Scientist: The target is a plastocyanin-like domain-containing protein from sordariomyceta: MYASKVFTLLAAAVASVSAFPAGTPTVGNTVGTRTYLTGVTHSVVVGRGGLHFDPENVVAEVGDVIEWHFTAANHSLAQSDFAHPCKPLADGTGFFAGFNFVTAEGQNPNVYQITVVDNSPIWYYCPQTKGNHCQVGQMVGVINQNFDSDKTLANHKLLAAGTGVSIVPPTIQGGKVGGYQRANPNPLSGF

The starting minibinder is: MTLREKAKKLAKKAQKVHQKVNESKEKELDPETEKELKKLFKEIEEFEKELKKASEKELEEVIEELKNIPGVSFLLSMVKKFKKAKR

Predicted starting complex, target first:
Amino acid sequence: MYASKVFTLLAAAVASVSAFPAGTPTVGNTVGTRTYLTGVTHSVVVGRGGLHFDPENVVAEVGDVIEWHFTAANHSLAQSDFAHPCKPLADGTGFFAGFNFVTAEGQNPNVYQITVVDNSPIWYYCPQTKGNHCQVGQMVGVINQNFDSDKTLANHKLLAAGTGVSIVPPTIQGGKVGGYQRANPNPLSGF
Amino acid sequence: MTLREKAKKLAKKAQKVHQKVNESKEKELDPETEKELKKLFKEIEEFEKELKKASEKELEEVIEELKNIPGVSFLLSMVKKFKKAKR
Repeated sequence: MYASKVFTLLAAAVASVSAFPAGTPTVGNTVGTRTYLTGVTHSVVVGRGGLHFDPENVVAEVGDVIEWHFTAANHSLAQSDFAHPCKPLADGTGFFAGFNFVTAEGQNPNVYQITVVDNSPIWYYCPQTKGNHCQVGQMVGVINQNFDSDKTLANHKLLAAGTGVSIVPPTIQGGKVGGYQRANPNPLSGF
Repeated sequence: MTLREKAKKLAKKAQKVHQKVNESKEKELDPETEKELKKLFKEIEEFEKELKKASEKELEEVIEELKNIPGVSFLLSMVKKFKKAKR
């Protein structure tokens, strides 16, 4: 069982990180110079039954992990802001999982994981341009949507429908949430 | 005043607001654009409530109005969902 509480541990930059087996309880996950006590893992299934994330809306605590499980055929994840779905963050700091999850059937042997580092909403989309998954399918999702705001997933989908382009980010990267591809540690989660 | 005329007016407003948002370069929208976007969201919500009450004939008329307006496929999809739910 993972601890749900988070604290900031680091007083100085520590560059070293040990690789741990998937699903092993740890003291925490390091994102940049901060270490977060590992919380619960939230599984999201990508592309099952169409152009959507299942679930599309995740509520998570700081330290929790979001884990995407990929199905057919060729989906990915890229971070956006609320106003500009289907486009990467303009400052270049967003995560992009890359198109490394081509799947013929069932689920891909690899997943993509991020660590929730604060309570700010995380907006993301599938950048697959073959079939325009984001504009045509509104294939978007959110972590920690502010339900007291009109910046909702429903409104984000409306904005996605109105965008004229979908942009594949230029660089595969983990962003500020330490996004990382790994072997699937939870093959029954969400299935 | 008709649902069809409301749909056309809403579609045109959505096109205008989406254009301003798409031309924005900053993560945070300028205050005027953000205000227009918030108003658009509320108008779409109110339009959805009217669609729930609309007859199948009214929904068909809205579909006919919207099908040739570019950039508003989300409105067209919304109306089609309500039509399927009716009968």

All structures and effects of sequence changes here are computational predictions, not measurements.

Gain, loss or no change from the binder swap N22E?

Colleague: No change is predicted. N22, in helix 1, hydrogen-bonds to the backbone of target G162. Glutamate instead forms a salt bridge with target K87 and rests against T163. The trade seems even, so the starting design remains the parent, the best so far.

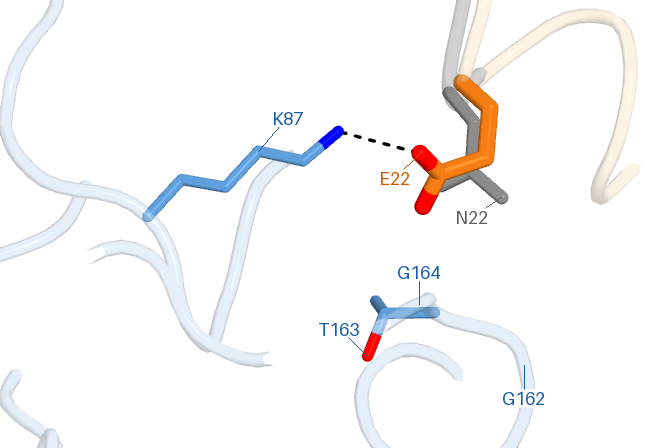
N22E near target K87, G162 and T163, with the old side chain gray, the new one orange and target residues blue. Here and below, any dashes link polar atoms that lie close in one sampled model; some don't hold up in repeat predictions, and the text doesn't count them.

Scientist: Should I expect L29V to boost binding?

Colleague: No, expect about the same. This loop leucine lies against target A83. The shorter valine only grazes A83 and H84, and binder L37 loses target L159, apparently at little cost. The parent stays.

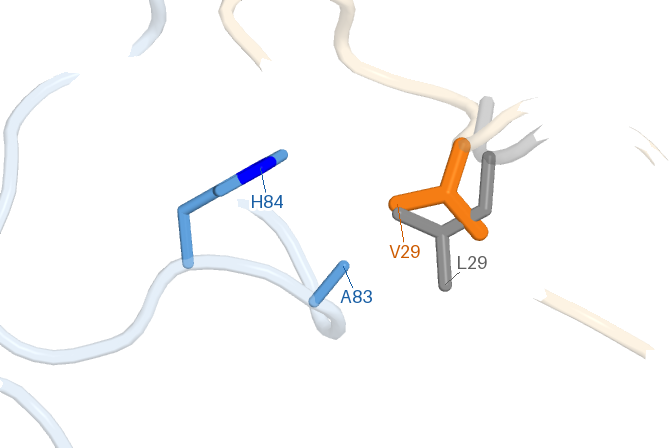
L29V beside target A83 and H84.

Scientist: How does E26L+F41T affect the thermodynamic favourability of binding?

Colleague: It is predicted to fall sharply. Binder E26, in the loop, only brushes target H84, whereas F41 in helix 2 nestles among target F82, N155, L158 and L159. Losing that ring is the likelier cause, but the variant cannot be placed reliably and does not separate the swaps.

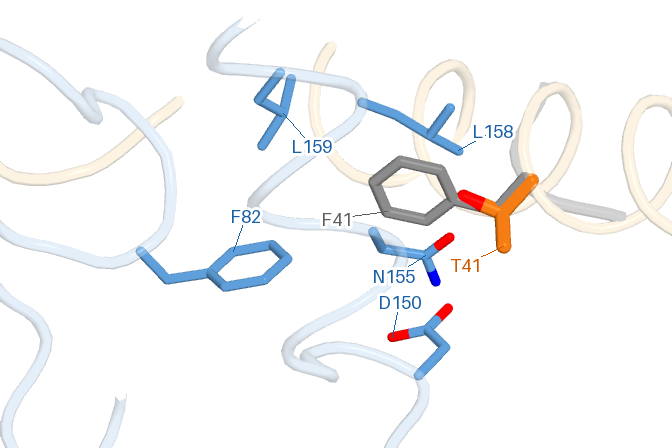
F41T laid onto the parent's pose, with target F82, N155, L158 and L159.

Scientist: Is binding preserved in the V21D+F41W variant?

Colleague: No, predicted binding is greatly reduced. V21, in helix 1, touches target A83 and makes a backbone hydrogen bond with H84. Aspartate brings charge to a nonpolar contact and tryptophan may crowd the F41 site, but without a dependable structure either could be responsible.

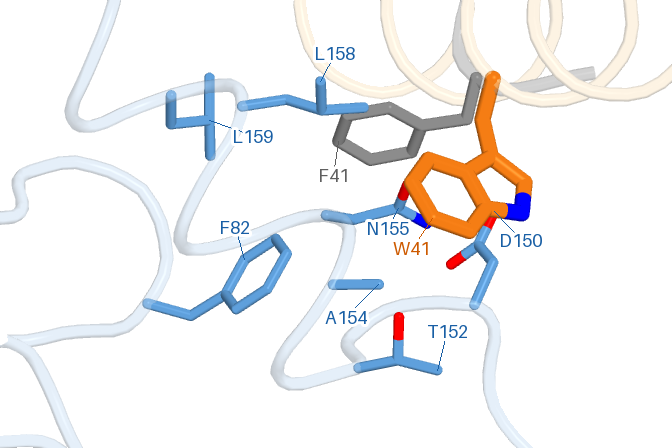
F41W laid onto the parent's pose, with target F82, N155, L158 and L159.

Scientist: How does K27A alter the interaction?

Colleague: The modelled interaction is enhanced. Both side chains at this loop position touch target D81, while binder N22 gains contact with target T163 and binder S24 a hydrogen bond to target H84. Removing the long lysine may let the loop settle. This variant becomes the parent.

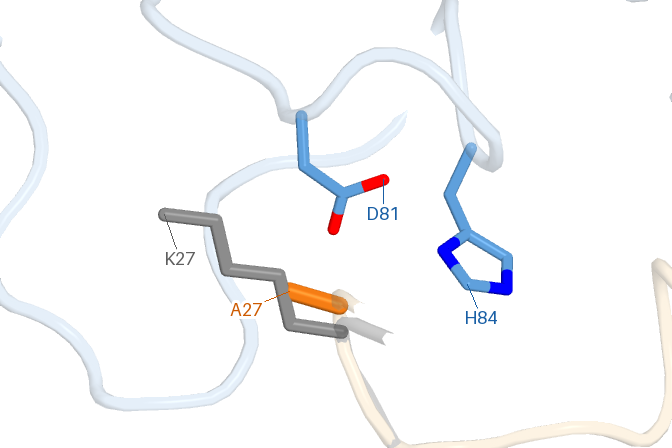
K27A beside target D81 and H84.

Scientist: Gain, loss or no change from V21I?

Colleague: A large predicted loss. Isoleucine keeps the backbone bond with target H84 but loses A83, and binder N22 switches its hydrogen bond from target G162 to K87. Even one extra carbon seems hard to accommodate here.

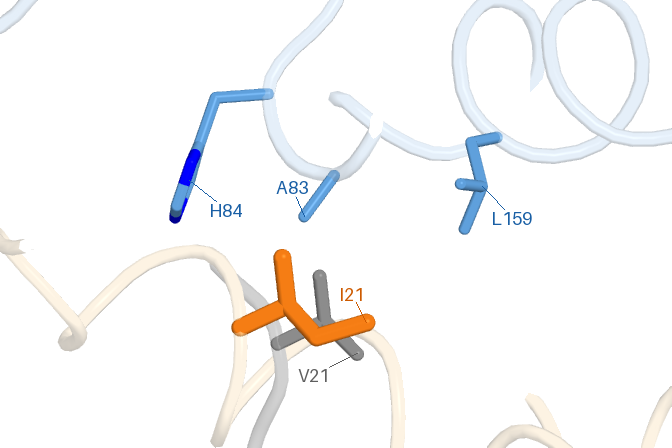
V21I among target A83, H84 and L159.

Scientist: Should I expect F41L to boost binding?

Colleague: No, expect a decline. Leucine meets target A154 in place of F82, N155, L158 and L159. The binder shifts, and its V21 leaves target A83 and H84 for L159. Hydrophobicity alone seems insufficient without the ring's size and shape.

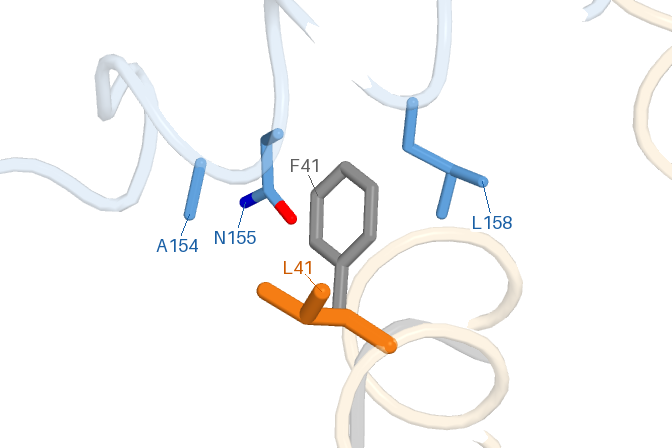
F41L with the old binder laid onto the new pose, near target A154, N155 and L158.

Scientist: What does L29F do to the favourability of binding?

Colleague: It goes down steeply in the prediction. Leucine sits against target A83, but phenylalanine yields no trustworthy arrangement. Since valine is tolerated, the ring may simply be too bulky.

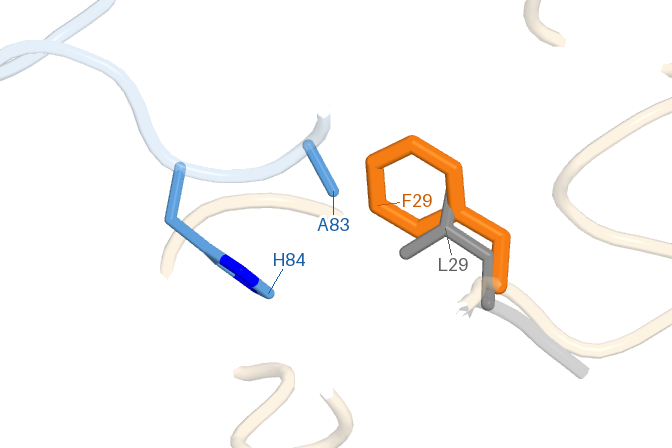
L29F beside target A83 and H84.

Scientist: Is binding preserved with A27Y+K38A?

Colleague: No, it is expected to be much weaker. Binder A27 touches target D81, and binder K38, in helix 2, lies against target D150. Tyrosine might crowd the loop, or alanine might fall short of D150. The variant's placement is too uncertain to tell.

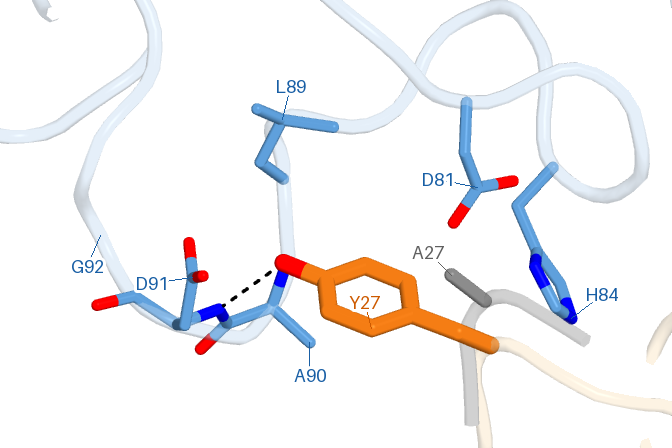
A27Y near target D81, H84, L89 and D91.

Scientist: Tell me how F41T alone alters the interaction.

Colleague: The computed interaction is greatly diminished. Threonine touches target A154 and hydrogen-bonds to N155, but gives up the ring's hydrophobic partners. Binder V21 again leaves target A83 and H84, and binder E34 approaches the like-charged target D150. A small polar group appears a poorer substitute than leucine.

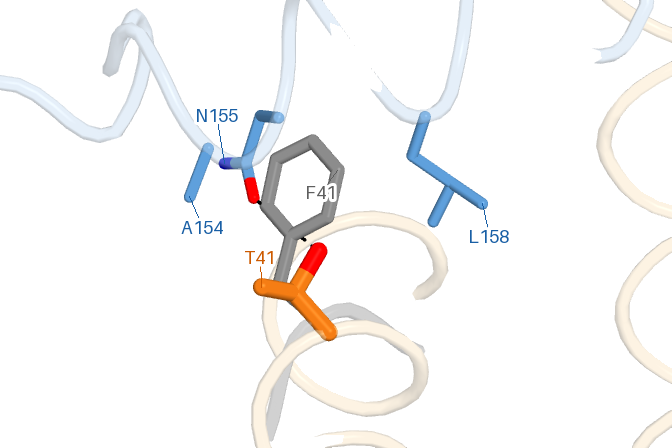
F41T with the old binder laid onto the new pose, near target A154, N155 and L158.

Scientist: Gain, loss or no change from H18F?

Colleague: A predicted gain. In helix 1, histidine rests on target G162; phenylalanine keeps that contact and also reaches L159. A nonpolar ring probably suits the surface formed by a leucine and a glycine's exposed backbone. H18F joins K27A in the parent.

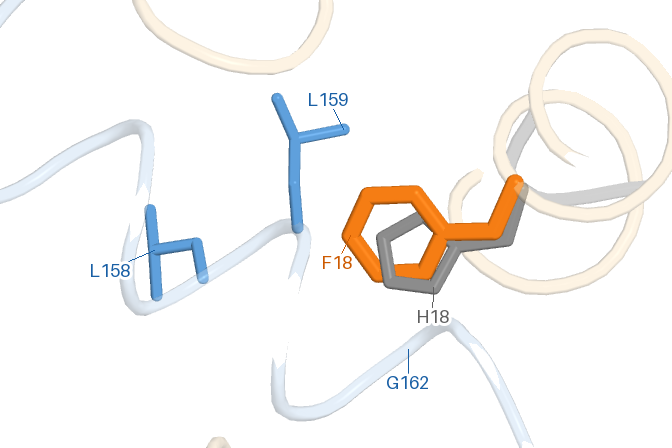
H18F beside target L158, L159 and G162.

Scientist: Should I expect a boost from S24Q+K38I?

Colleague: Yes, a boost is likely. In the loop, glutamine keeps the backbone hydrogen bond with target H84 but loses serine's additional bond. Isoleucine lies against target D150 as lysine does, and binder K42 now forms a salt bridge with D150, while binder N22 lets go of target G162 and T163. The new charge pair may help, though neither swap can be credited alone. Both enter the parent.

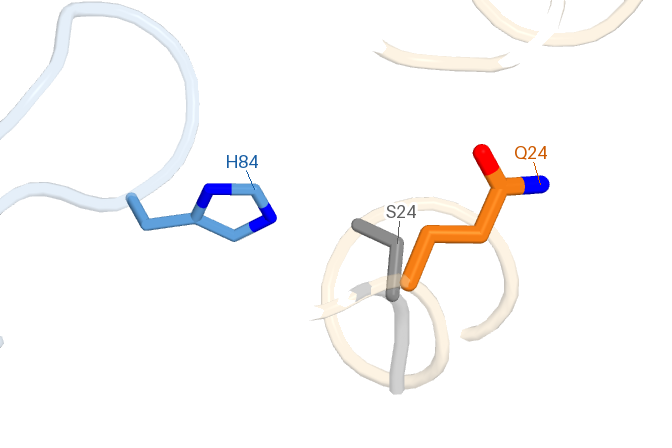
S24Q beside target H84.

Scientist: How is the favourability of binding affected by F41K+I44V?

Colleague: It is predicted to drop a long way. Lysine lies along target A154 and L158, abandoning F82, N155 and L159. I44, also in helix 2, touches target L158, but valine finds no lasting partner. Binder V21 loses target A83 and H84, as with the single F41 swaps, which points to the missing ring without clearing I44V.

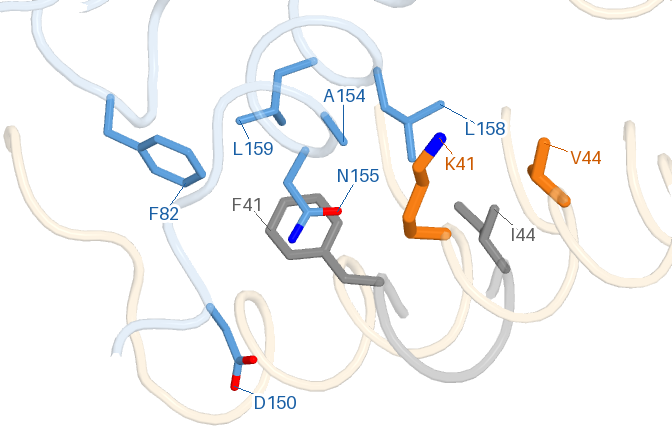
F41K+I44V near target F82, A154, N155, L158 and L159.

Scientist: Does A27L preserve binding?

Colleague: No, modelled binding is reduced. Leucine keeps target D81 and adds L89 and D91, so the contacts do not explain the decline. With alanine also ahead of lysine, this loop position may prefer a small residue.

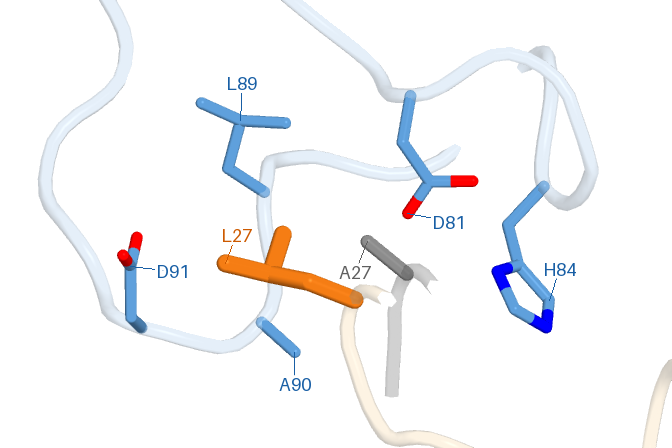
A27L among target D81, L89 and D91.

Scientist: How does I44T alter the interaction?

Colleague: It leaves the predicted interaction essentially unaltered. Threonine still reaches target L158. Binder F18 and N22 pick up target T163, while binder F74, in helix 4, loses target A161. Some polarity seems acceptable here, but the parent keeps isoleucine.

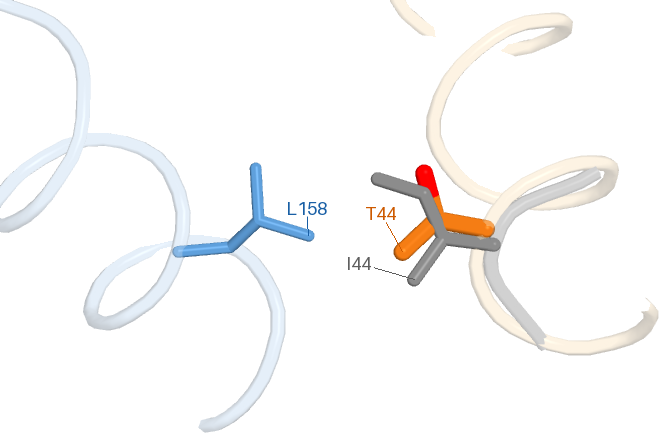
I44T beside target L158.

Scientist: Gain, loss or no change from E34R?

Colleague: A predicted loss. E34, in helix 2, forms a salt bridge with target K151, while arginine makes no stable contact. The bridge from binder K42 to target D150 also disappears. Reversing the charge probably spoils the electrostatic match with this target loop.

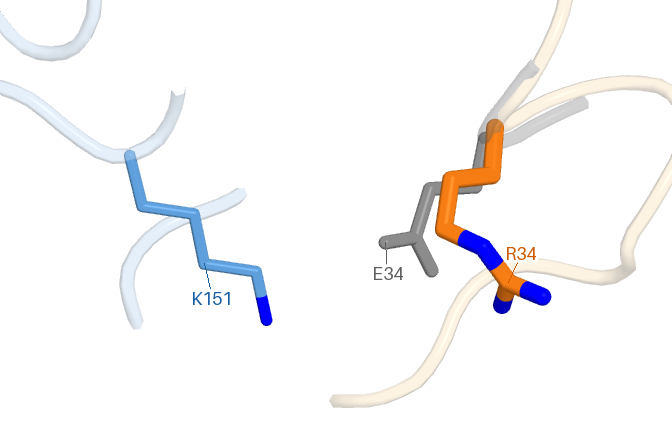
E34R near target K151.

Scientist: Should I expect V21M+A27Y to boost binding?

Colleague: No, expect a steep decline. The parent's valine meets target A83 and H84, and its alanine meets target D81; the variant has no credible bound structure. Both swaps enlarge positions where larger residues have already fared worse, so crowding at either is plausible.

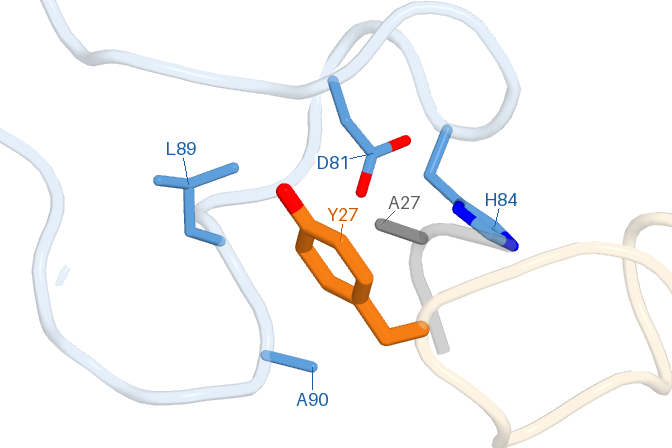
A27Y near target D81, H84, L89 and A90.

Scientist: How does K25G affect the favourability of binding?

Colleague: It is about the same in the prediction. Lysine and glycine alike only skim target D81, H84 and A90, so this loop side chain probably contributes little. Binder F18 and N22 gain contact with target T163 to no clear benefit, and the parent stays.

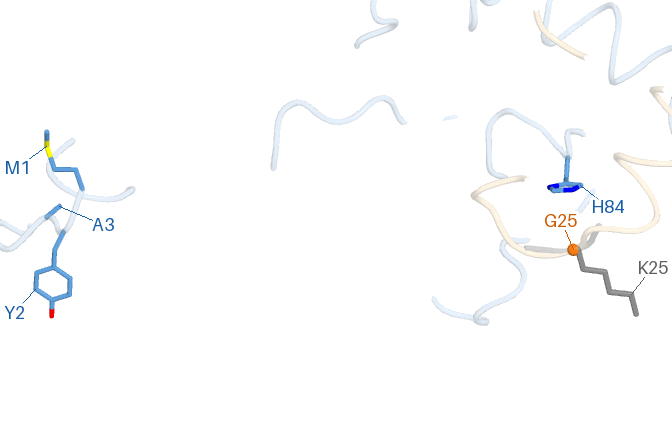
K25G with target M1, Y2, A3 and H84.

Scientist: Which design comes out best overall?

Colleague: The one carrying H18F+S24Q+K27A+K38I. It is predicted to bind far better than the start, with a confidently modelled interface.

Its sequence is: MTLREKAKKLAKKAQKVFQKVNEQKEAELDPETEKELIKLFKEIEEFEKELKKASEKELEEVIEELKNIPGVSFLLSMVKKFKKAKR

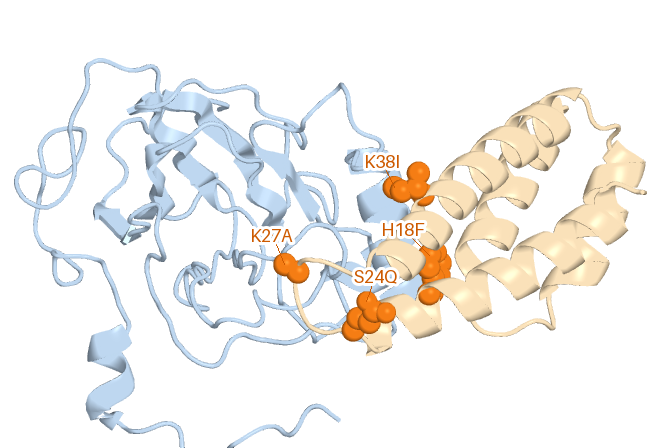
The final complex, with the target pale blue, the binder pale orange and the side chains changed by H18F+S24Q+K27A+K38I as orange spheres.

Scientist: What does this target want from a binder?

Colleague: The predictions favour a hydrophobic face against the target's helix, anchored by binder F41 on target F82, N155 and L159. Around it, binder F18 covers target L159 and G162, and binder L37, I44 and F74 meet target L159, L158 and A161. Position 44 also accepts threonine.

Along the target loop from D81 to H84, they favour modest nonpolar side chains on the binder: valine at 21, alanine at 27, and leucine or valine at 29. Backbone hydrogen bonds link binder V21 and Q24 to target H84. At the target's D150 and K151, they favour opposite charges, supplied by binder K42 and E34, with I38 alongside, though its benefit is seen only together with Q24.

They argue against replacing binder F41, adding bulk at 21, 27 or 29, and making 34 positive. Extra contacts alone are no sign of better predicted binding, and fit appears to matter more.